# Reshaping an antibody against a DUF4327 protein

The target is a DUF4327 domain-containing protein from Aphanizomenonaceae: MTQQVIHHMVKLQRNVQSLVESNIIKPSDSIWKIAFLYADEWKYWKQELLDFGFSMQDPIGDLLAVETWDED

The starting antibody Fv, its chains numbered sequentially and prefixed H: and L: to distinguish them from the target: VH: QVQLQQSGPRLVRPSQTLSLTCAISGDSISRSDNIWSWIRQSPSRGLEWLGRTLYDDGWYNDYAVSVKSRITVNPDTSRNQFTLQLNSVTPEDTALYYCARSRFSSSGSPNTFDYWGQGTLVTVSS VL: QSALTQPASVSGSPGQSITISCTGTSSDIANRNRVSWYQQHPDKAPKVLLYEVSKRPSGVSSRFSGSKSGNTASLTISGLQAEDQADYHCSSLAIDANVVFGGGTKLTVL

The predicted pose of the binder on its target:
């Protein structure tokens, strides 16, 4: 039985969306804010975000607005 | 070898702006691992983190909720220094103010302040 | 008030071990491994003793150790010496990225 693997950026989006829904962070906060929440893994996530064309100064809302992640 | 040297006025009147400067030697304010913070200390509230700035393809600022509406931290790359501006001060802002460095890396933590300025006692009074 | 609770004072005799507690919430302590401890002598800036709960920076004596259980972090000073008389502060990087400090503990060496 083969199970579809969820794209790792979708996992990031879901976690960040959860923090927004809990009022811990806001969509207007800079993506930079995620660095402090994911400090142990931030070098990995920062590189992924840069590879997808994000700036750390971009609002978190831009990350949350992505509907599909195209690595192909 | 890293040194943080503070300067600024020690007496500020209520409703005015408190401004302090932290000059850095032995390190670069724009090195991407470095986080530059302002922290204050008072007998009634102890140590309080006020905010931070860091450079990573642009400047990022992050402020404590308690002062977010009144605070600005301004880096100055050309002078290798950063400033604190705290607007609309009251006597509750009387404290010993420190600047401090922490490092954001796999072996460090944003709340691991390894170098501190000498401290500036600021009194807010008529 | 401070976000993290520490005892106001503790005391010990030379050679003893003492422990200072730092209690917060799950968002400050239990779910975070970013606890730091600071020693502050009178009229001096704080000096970091421990970071990430139990790690010692270079130059810090192995007499200082740290641990965490639930919402409480602990600093233990073994082989207490007169120069250990100081104020001790804990700090956490909370889940909202704020840095929070305990109210501080005055250690007296008798």
């Amino acid at each position: 039985m083969t199970q579809q693997v969820i794209h790792h950026m979708v996992k990031l989006q879901r976690n960040v969306q959860s923090l927004v829904e809990s009022n811990i962070i806001k969509p207007s906060d800079s993506i930079w804010k995620i660095a402090f929440l994911y400090a142990d893994e931030w070098k990995y996530w920062k590189q992924e975000l840069l590879d997808f064309g994000f700036s750390m100064q971009d609002p978190i809302g831009d990350l949350l607005a992505v509907e599909t992640w195209d690595e192909d | 070898q890293v040194q943080l040297q503070q300067s600024g006025p020690r007496l500020v009147r209520p409703s005015q702006t408190l401004s302090l400067t932290c000059a850095i030697s032995g390190d670069s304010i724009s090195r991407s691992d470095n986080i530059w913070s302002w922290i204050r200390q008072s007998p009634s509230r102890g140590l309080e983190w006020l905010g931070r700035t860091l450079y990573d393809d642009g400047w990022y600022n992050d402020y404590a909720v308690s002062v977010k509406s009144r605070i600005t931290v301004n880096p100055d790359t050309s002078r290798n220094q950063f400033t604190l501006q705290l607007n609309s001060v009251t006597p509750e802002d009387t404290a010993l103010y420190y600047c401090a460095r922490s490092r954001f890396s796999s072996s460090g933590s944003p709340n691991t302040f390894d170098y501190w300025g000498q401290g500036t006692l600021v009194t807010v009074s008529s | 008030q401070s976000a993290l609770t520490q005892p106001a004072s503790v005391s010990g005799s030379p050679g003893q071990s003492i422990t200072i507690s730092c209690t917060g919430t799950s968002s400050d302590i239990a779910n975070r491994n970013r606890v730091s401890w600071y020693q502050q002598h009178p009229d001096k800036a704080p000096k970091v003793l421990l970071y990430e709960v139990s790690k010692r920076p270079s130059g810090v004596s192995s007499r200082f150790s740290g641990s965490k259980s639930g919402n409480t972090a602990s600093l233990t000073i073994s082989g207490l010496q007169a120069e250990d008389q100081a104020d001790y502060h804990c700090s956490s990087l909370a889940i909202d990225a704020n840095v929070v400090f305990g109210g501080g503990t005055k250690l007296t060496v008798l």

All structures and outcomes here are computed predictions about the binding interface, not measurements.

## Mutant 1

Does H:D56Q + H:P110F make the binder stickier? No, it is predicted to be less sticky, and has no reliable pose. Glutamine cannot keep the H:D56 salt bridge to target K46, and phenylalanine may be too bulky where H:P110 meets F36.

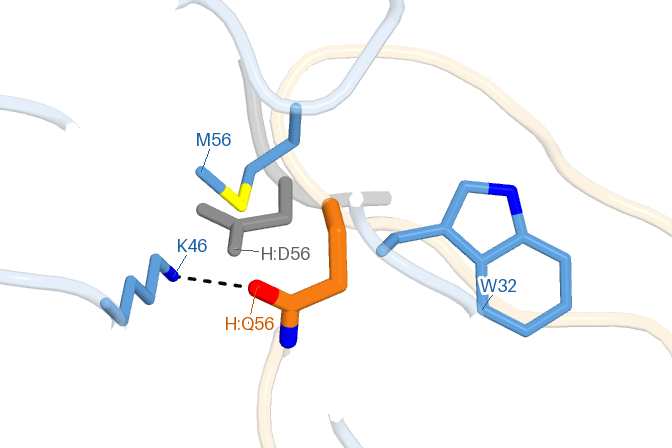
H:D56Q near target W32, K46 and M56, with the old side chain gray, the new orange and the target's residues blue. These views use one predicted model apiece and draw its polar contacts as dashes; the text follows the consensus of the predictions, so the two can differ.

## Mutant 2

Does H:S106Y + H:N111L + H:D114H + L:I95L improve binding? Yes, predicted binding improves, making this the running best. H:L111 rests against target F36, where asparagine made no lasting contact, although H:F104 loses A39. Neither H:Y106 nor H:H114 steadily touches the target, and L:L95 only grazes I24. Covering F36 may help, but no substitution is isolated.

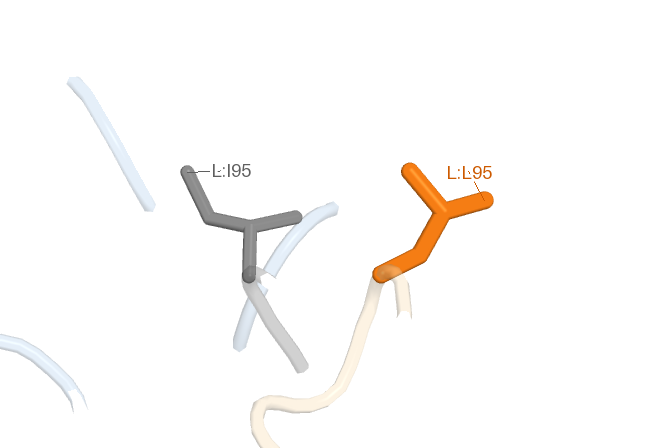
L:I95L, with the old binder laid onto the new pose and no target residue close enough to draw.

## Mutant 3

Which way does affinity move with H:Y60N + L:R34M + L:A97F? Downward, in the prediction. H:N60 trades contact with target S30 for a hydrogen bond to Q57, L:F97 adds I25 and F36, and L:M34 meets L37 instead of pairing with D40. The binder shifts, and H:I35 and H:L54 leave F36. These losses may outweigh the new contacts.

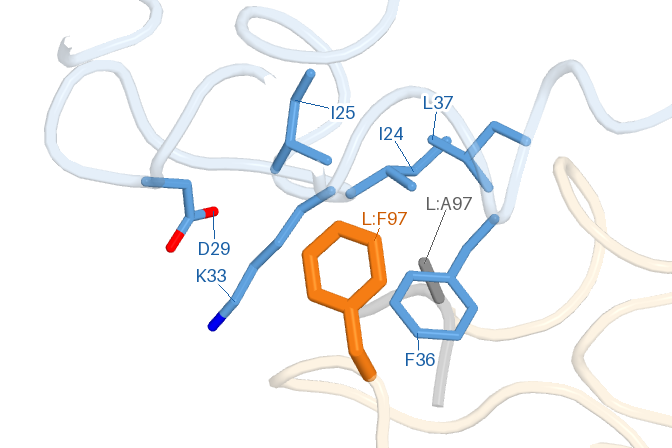
L:A97F among target I25, K33, F36 and L37.

## Mutant 4

How would H:R52W + H:L111D fare against the running best? It is predicted to be on par, and is not kept. H:W52 lies against target F36 as arginine did, while H:D111 gives up leucine's contact there. Either that contact matters little or tryptophan compensates.

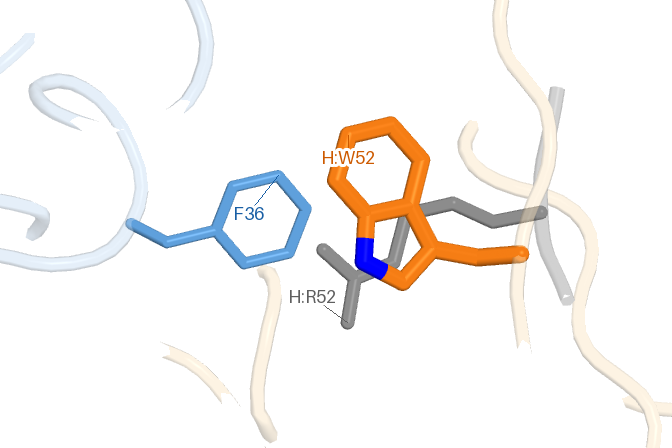
H:R52W beside target F36.

## Mutant 5

Is the binder stickier with H:L54I + H:Y60D? Yes, it is modelled as stickier and becomes the running best. H:I54 retains target W32 and F36, while H:D60 stays against W32 and hydrogen-bonds to S30, whose hydroxyl suits a carboxylate. Elsewhere, H:D56 gains a backbone hydrogen bond to Q57, H:F104 regains A39 and H:Y106 reaches W42, though the L:R34 salt bridge to D40 goes. The pair may let the heavy-chain loops settle closer.

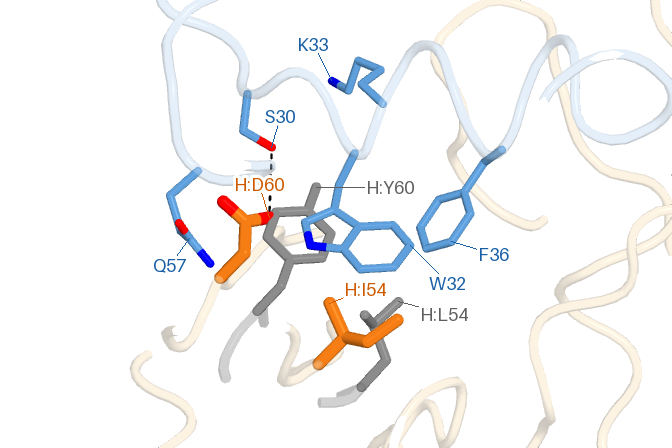
H:Y60D and H:L54I near target S30, W32 and F36.

## Mutant 6

Does H:R52K + H:F104H + H:Y106F + L:D96S help the binder hold on? No, predicted binding is far worse, with no dependable pose. H:F104 had nestled among target W32, A35, F36, A39 and W42, a nonpolar patch that probably suits histidine poorly. The other substitutions may contribute too.

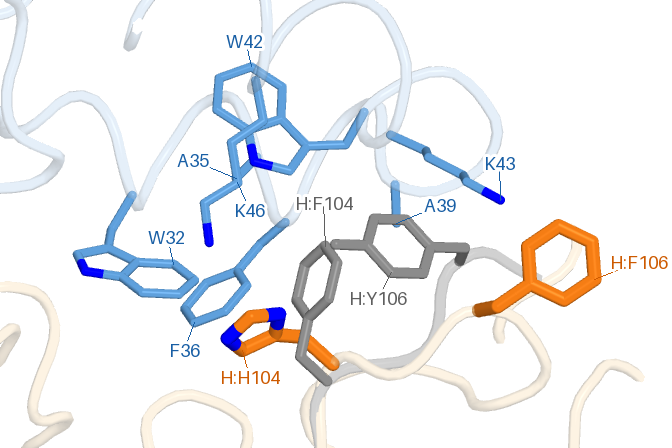
H:F104H and H:Y106F laid onto the earlier pose, near target W32, F36, W42 and K43.

## Mutant 7

Where does affinity go with H:D57N + H:D60S + H:P110W? Computed affinity falls steeply, and the binder cannot be placed with confidence. H:D57 only brushed target Q57. Likelier causes are serine falling short of the bond to S30, or tryptophan crowding the proline's place against F36 and A39.

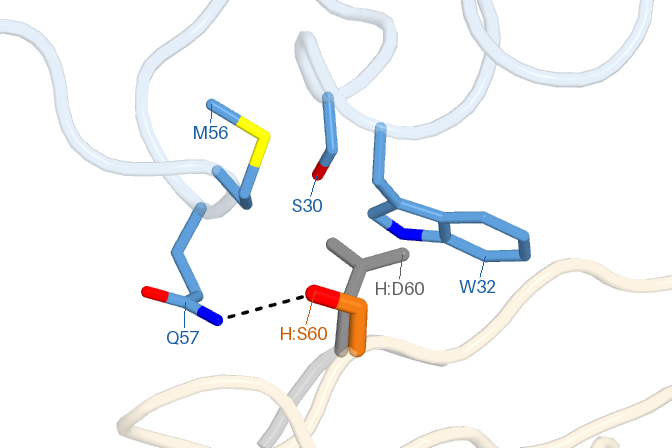
H:D60S near target S30, W32, M56 and Q57.

## Mutant 8

How would a binder carrying H:I54Y + H:D56T + H:Y106S + L:L95Y compare? It is expected to fare far worse, and its pose is uncertain. Threonine removes the charge that paired with target K46, and serine removes the ring lying against W42 and K43. The new tyrosines may also crowd W32, F36 and I24.

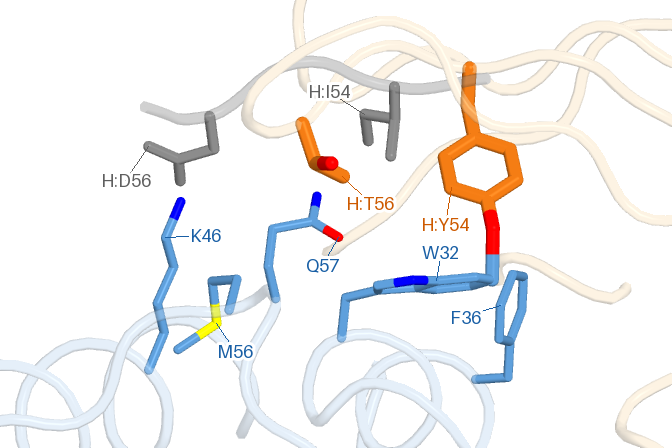
H:D56T and H:I54Y near target W32, F36, K46 and Q57.

## Mutant 9

Does H:F104R + H:Y106F + L:R34G + L:L95Y give a stickier binder? No, it is predicted to be far less sticky, without a trustworthy pose. Arginine brings charge to the hydrophobic patch around target W32 and W42, which is probably costly. Glycine also removes the side chain that bonded to the backbone of L37.

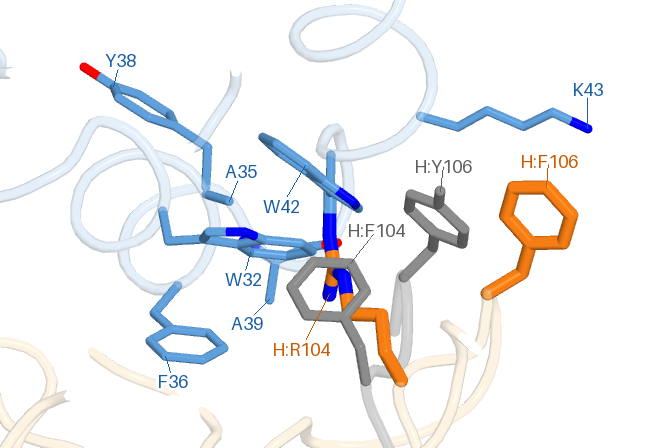
H:F104R and H:Y106F near target W32, F36, W42 and K43.

## Mutant 10

Is binding any better with H:P110T + L:R34G? No, modelled binding is worse. H:P110 had touched target F36 and A39, and L:R34 had held L37, but neither replacement makes a lasting contact. H:I54 also leaves F36. A new contact between L:L95 and L37 apparently cannot make up the difference.

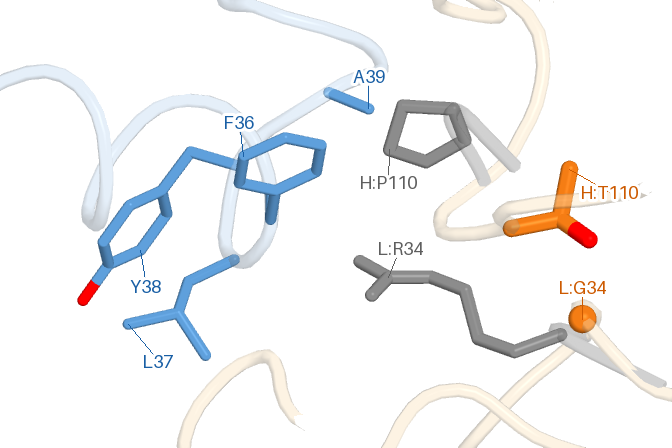
L:R34G and H:P110T near target F36, L37 and A39.

## Mutant 11

In which direction does H:F104L + H:G108S + L:D28E take affinity? Sharply downward, by prediction. H:L104 keeps target W32, A35 and F36 but misses A39 and W42, and H:Y106 loses W42 and K43. Neither H:S108 nor L:E28 steadily engages the target. Leucine may be too small to span the patch that phenylalanine covers.

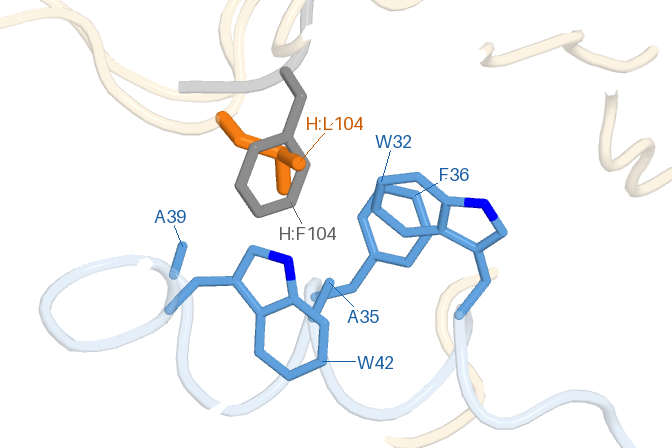
H:F104L among target W32, A35, F36, A39 and W42.

## Mutant 12

How would H:G58I + H:D60R + L:R34I + L:A94K stand against the running best? It is predicted to be far worse, with no convincing pose. The replaced residues had hydrogen-bonded to target Q57, S30 and L37. Arginine reverses the charge and adds length beside S30, a plausible problem among several.

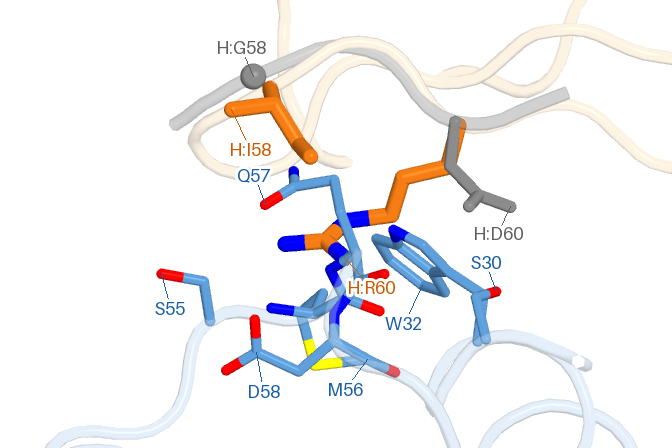
H:D60R and H:G58I laid onto the earlier pose, near target S30, W32 and Q57.

## Mutant 13

Does H:I54G + L:L93F + L:L95M add stickiness? No, the model makes it far less sticky and leaves the pose unresolved. Glycine strips away a side chain covering target W32 and F36. Phenylalanine may overfill the place of L:L93 against F36, while methionine's effect at I24 is unclear.

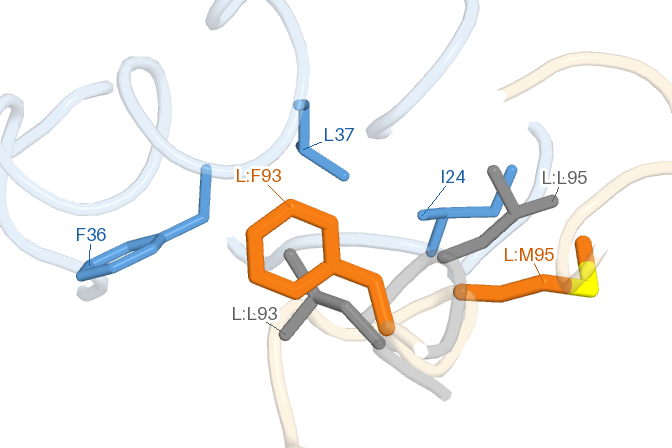
L:L95M and L:L93F near target I24, F36 and L37.

## Mutant 14

Does the binder stick better with H:W59Y + H:D60M + H:Y106W + L:A97M? No, expected binding is far worse, and no reliable pose emerges. Methionine is a poor substitute for the aspartate bonded to target S30. Extra bulk may also disturb the fit of H:Y106 against W42 and K43, or of L:A97 against K33, F36 and L37.

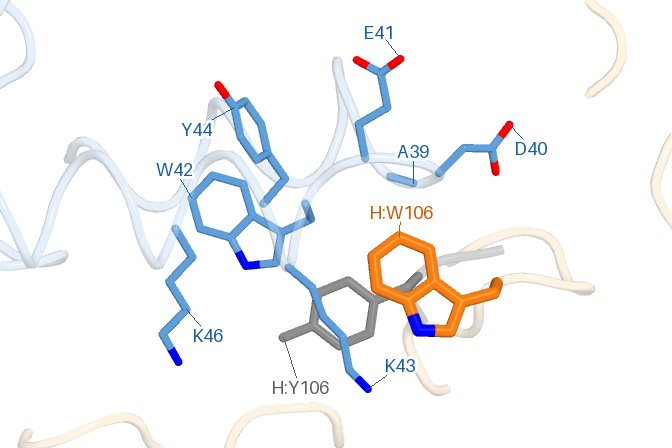
H:Y106W near target D40, W42 and K43.

## Mutant 15

Which way does H:G58N + H:G108S + L:N98H move affinity? Predicted affinity rises, and this becomes the running best. H:N58 keeps glycine's backbone hydrogen bond to target Q57 and also leans against that residue. H:S108 only skims A39 and D40, as L:H98 does K33. L:R34 regains its D40 salt bridge, although L:E52 brings a like charge nearby and two hydrogen bonds to the L37 backbone go. The gains at Q57 and D40 may explain the result.

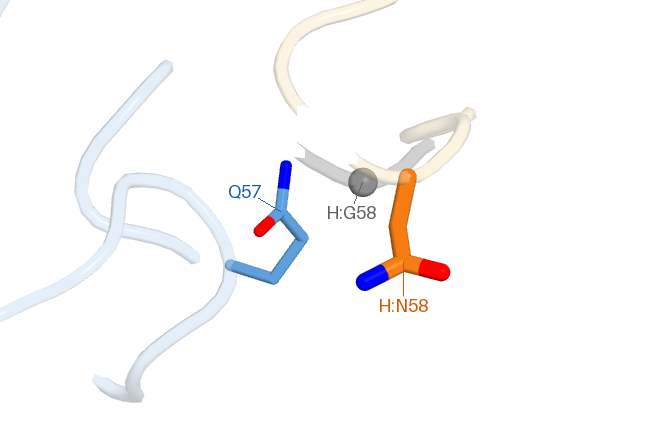
H:G58N beside target Q57.

## Mutant 16

Were the binder to carry H:D60Y + H:L111F, how would it fare? Far worse than the running best, by prediction. H:Y60 touches target W32, M56 and Q57 but lacks the S30 hydrogen bond, while H:F111 reaches A39 as well as F36. Meanwhile H:I54 and L:L93 lose F36, and H:Y106 loses K43. The larger rings may displace their neighbors.

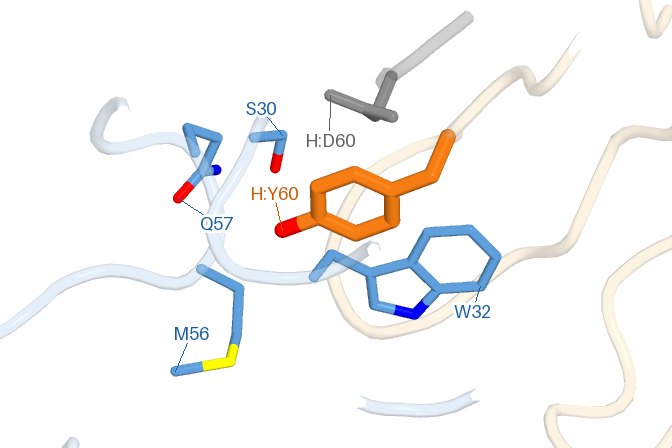
H:D60Y near target S30, W32, M56 and Q57.

## What does this target want from a binder?

The best design combines mutants 2, 5 and 15. It is predicted to bind far better than the start, with moderate confidence in its interface: VH: QVQLQQSGPRLVRPSQTLSLTCAISGDSISRSDNIWSWIRQSPSRGLEWLGRTIYDDNWDNDYAVSVKSRITVNPDTSRNQFTLQLNSVTPEDTALYYCARSRFSYSSSPLTFHYWGQGTLVTVSS VL: QSALTQPASVSGSPGQSITISCTGTSSDIANRNRVSWYQQHPDKAPKVLLYEVSKRPSGVSSRFSGSKSGNTASLTISGLQAEDQADYHCSSLALDAHVVFGGGTKLTVL

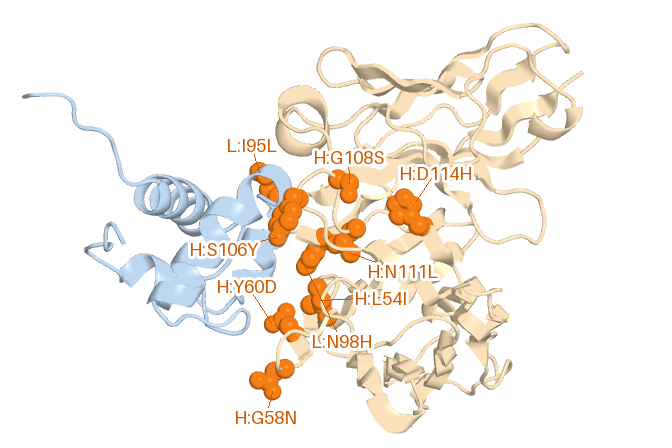
The final complex, with the target pale blue, the binder pale orange and side chains that differ from the start as orange spheres.

The predictions favor closely fitting, mostly nonpolar cover over the target's helical W32, F36, A39 and W42. H:F104 supplies an aromatic ring, while H:I35, H:I54, H:P110, H:L111 and L:L93 surround F36 with modest side chains. H:R52 joins them, though this position and H:L111 tolerate one paired change.

At the rim, they favor matched polar partners: H:D60 for S30, H:D56 and H:N58 for Q57, H:D62 for K33 and L:R34 for D40, with H:Y106 against K43.

They disfavor smaller or charged replacements for H:F104, replacing H:P110 or H:D60, removing H:I54 or L:R34, and most added bulk around F36. Every mutant combines substitutions, so these preferences at single positions remain inferences.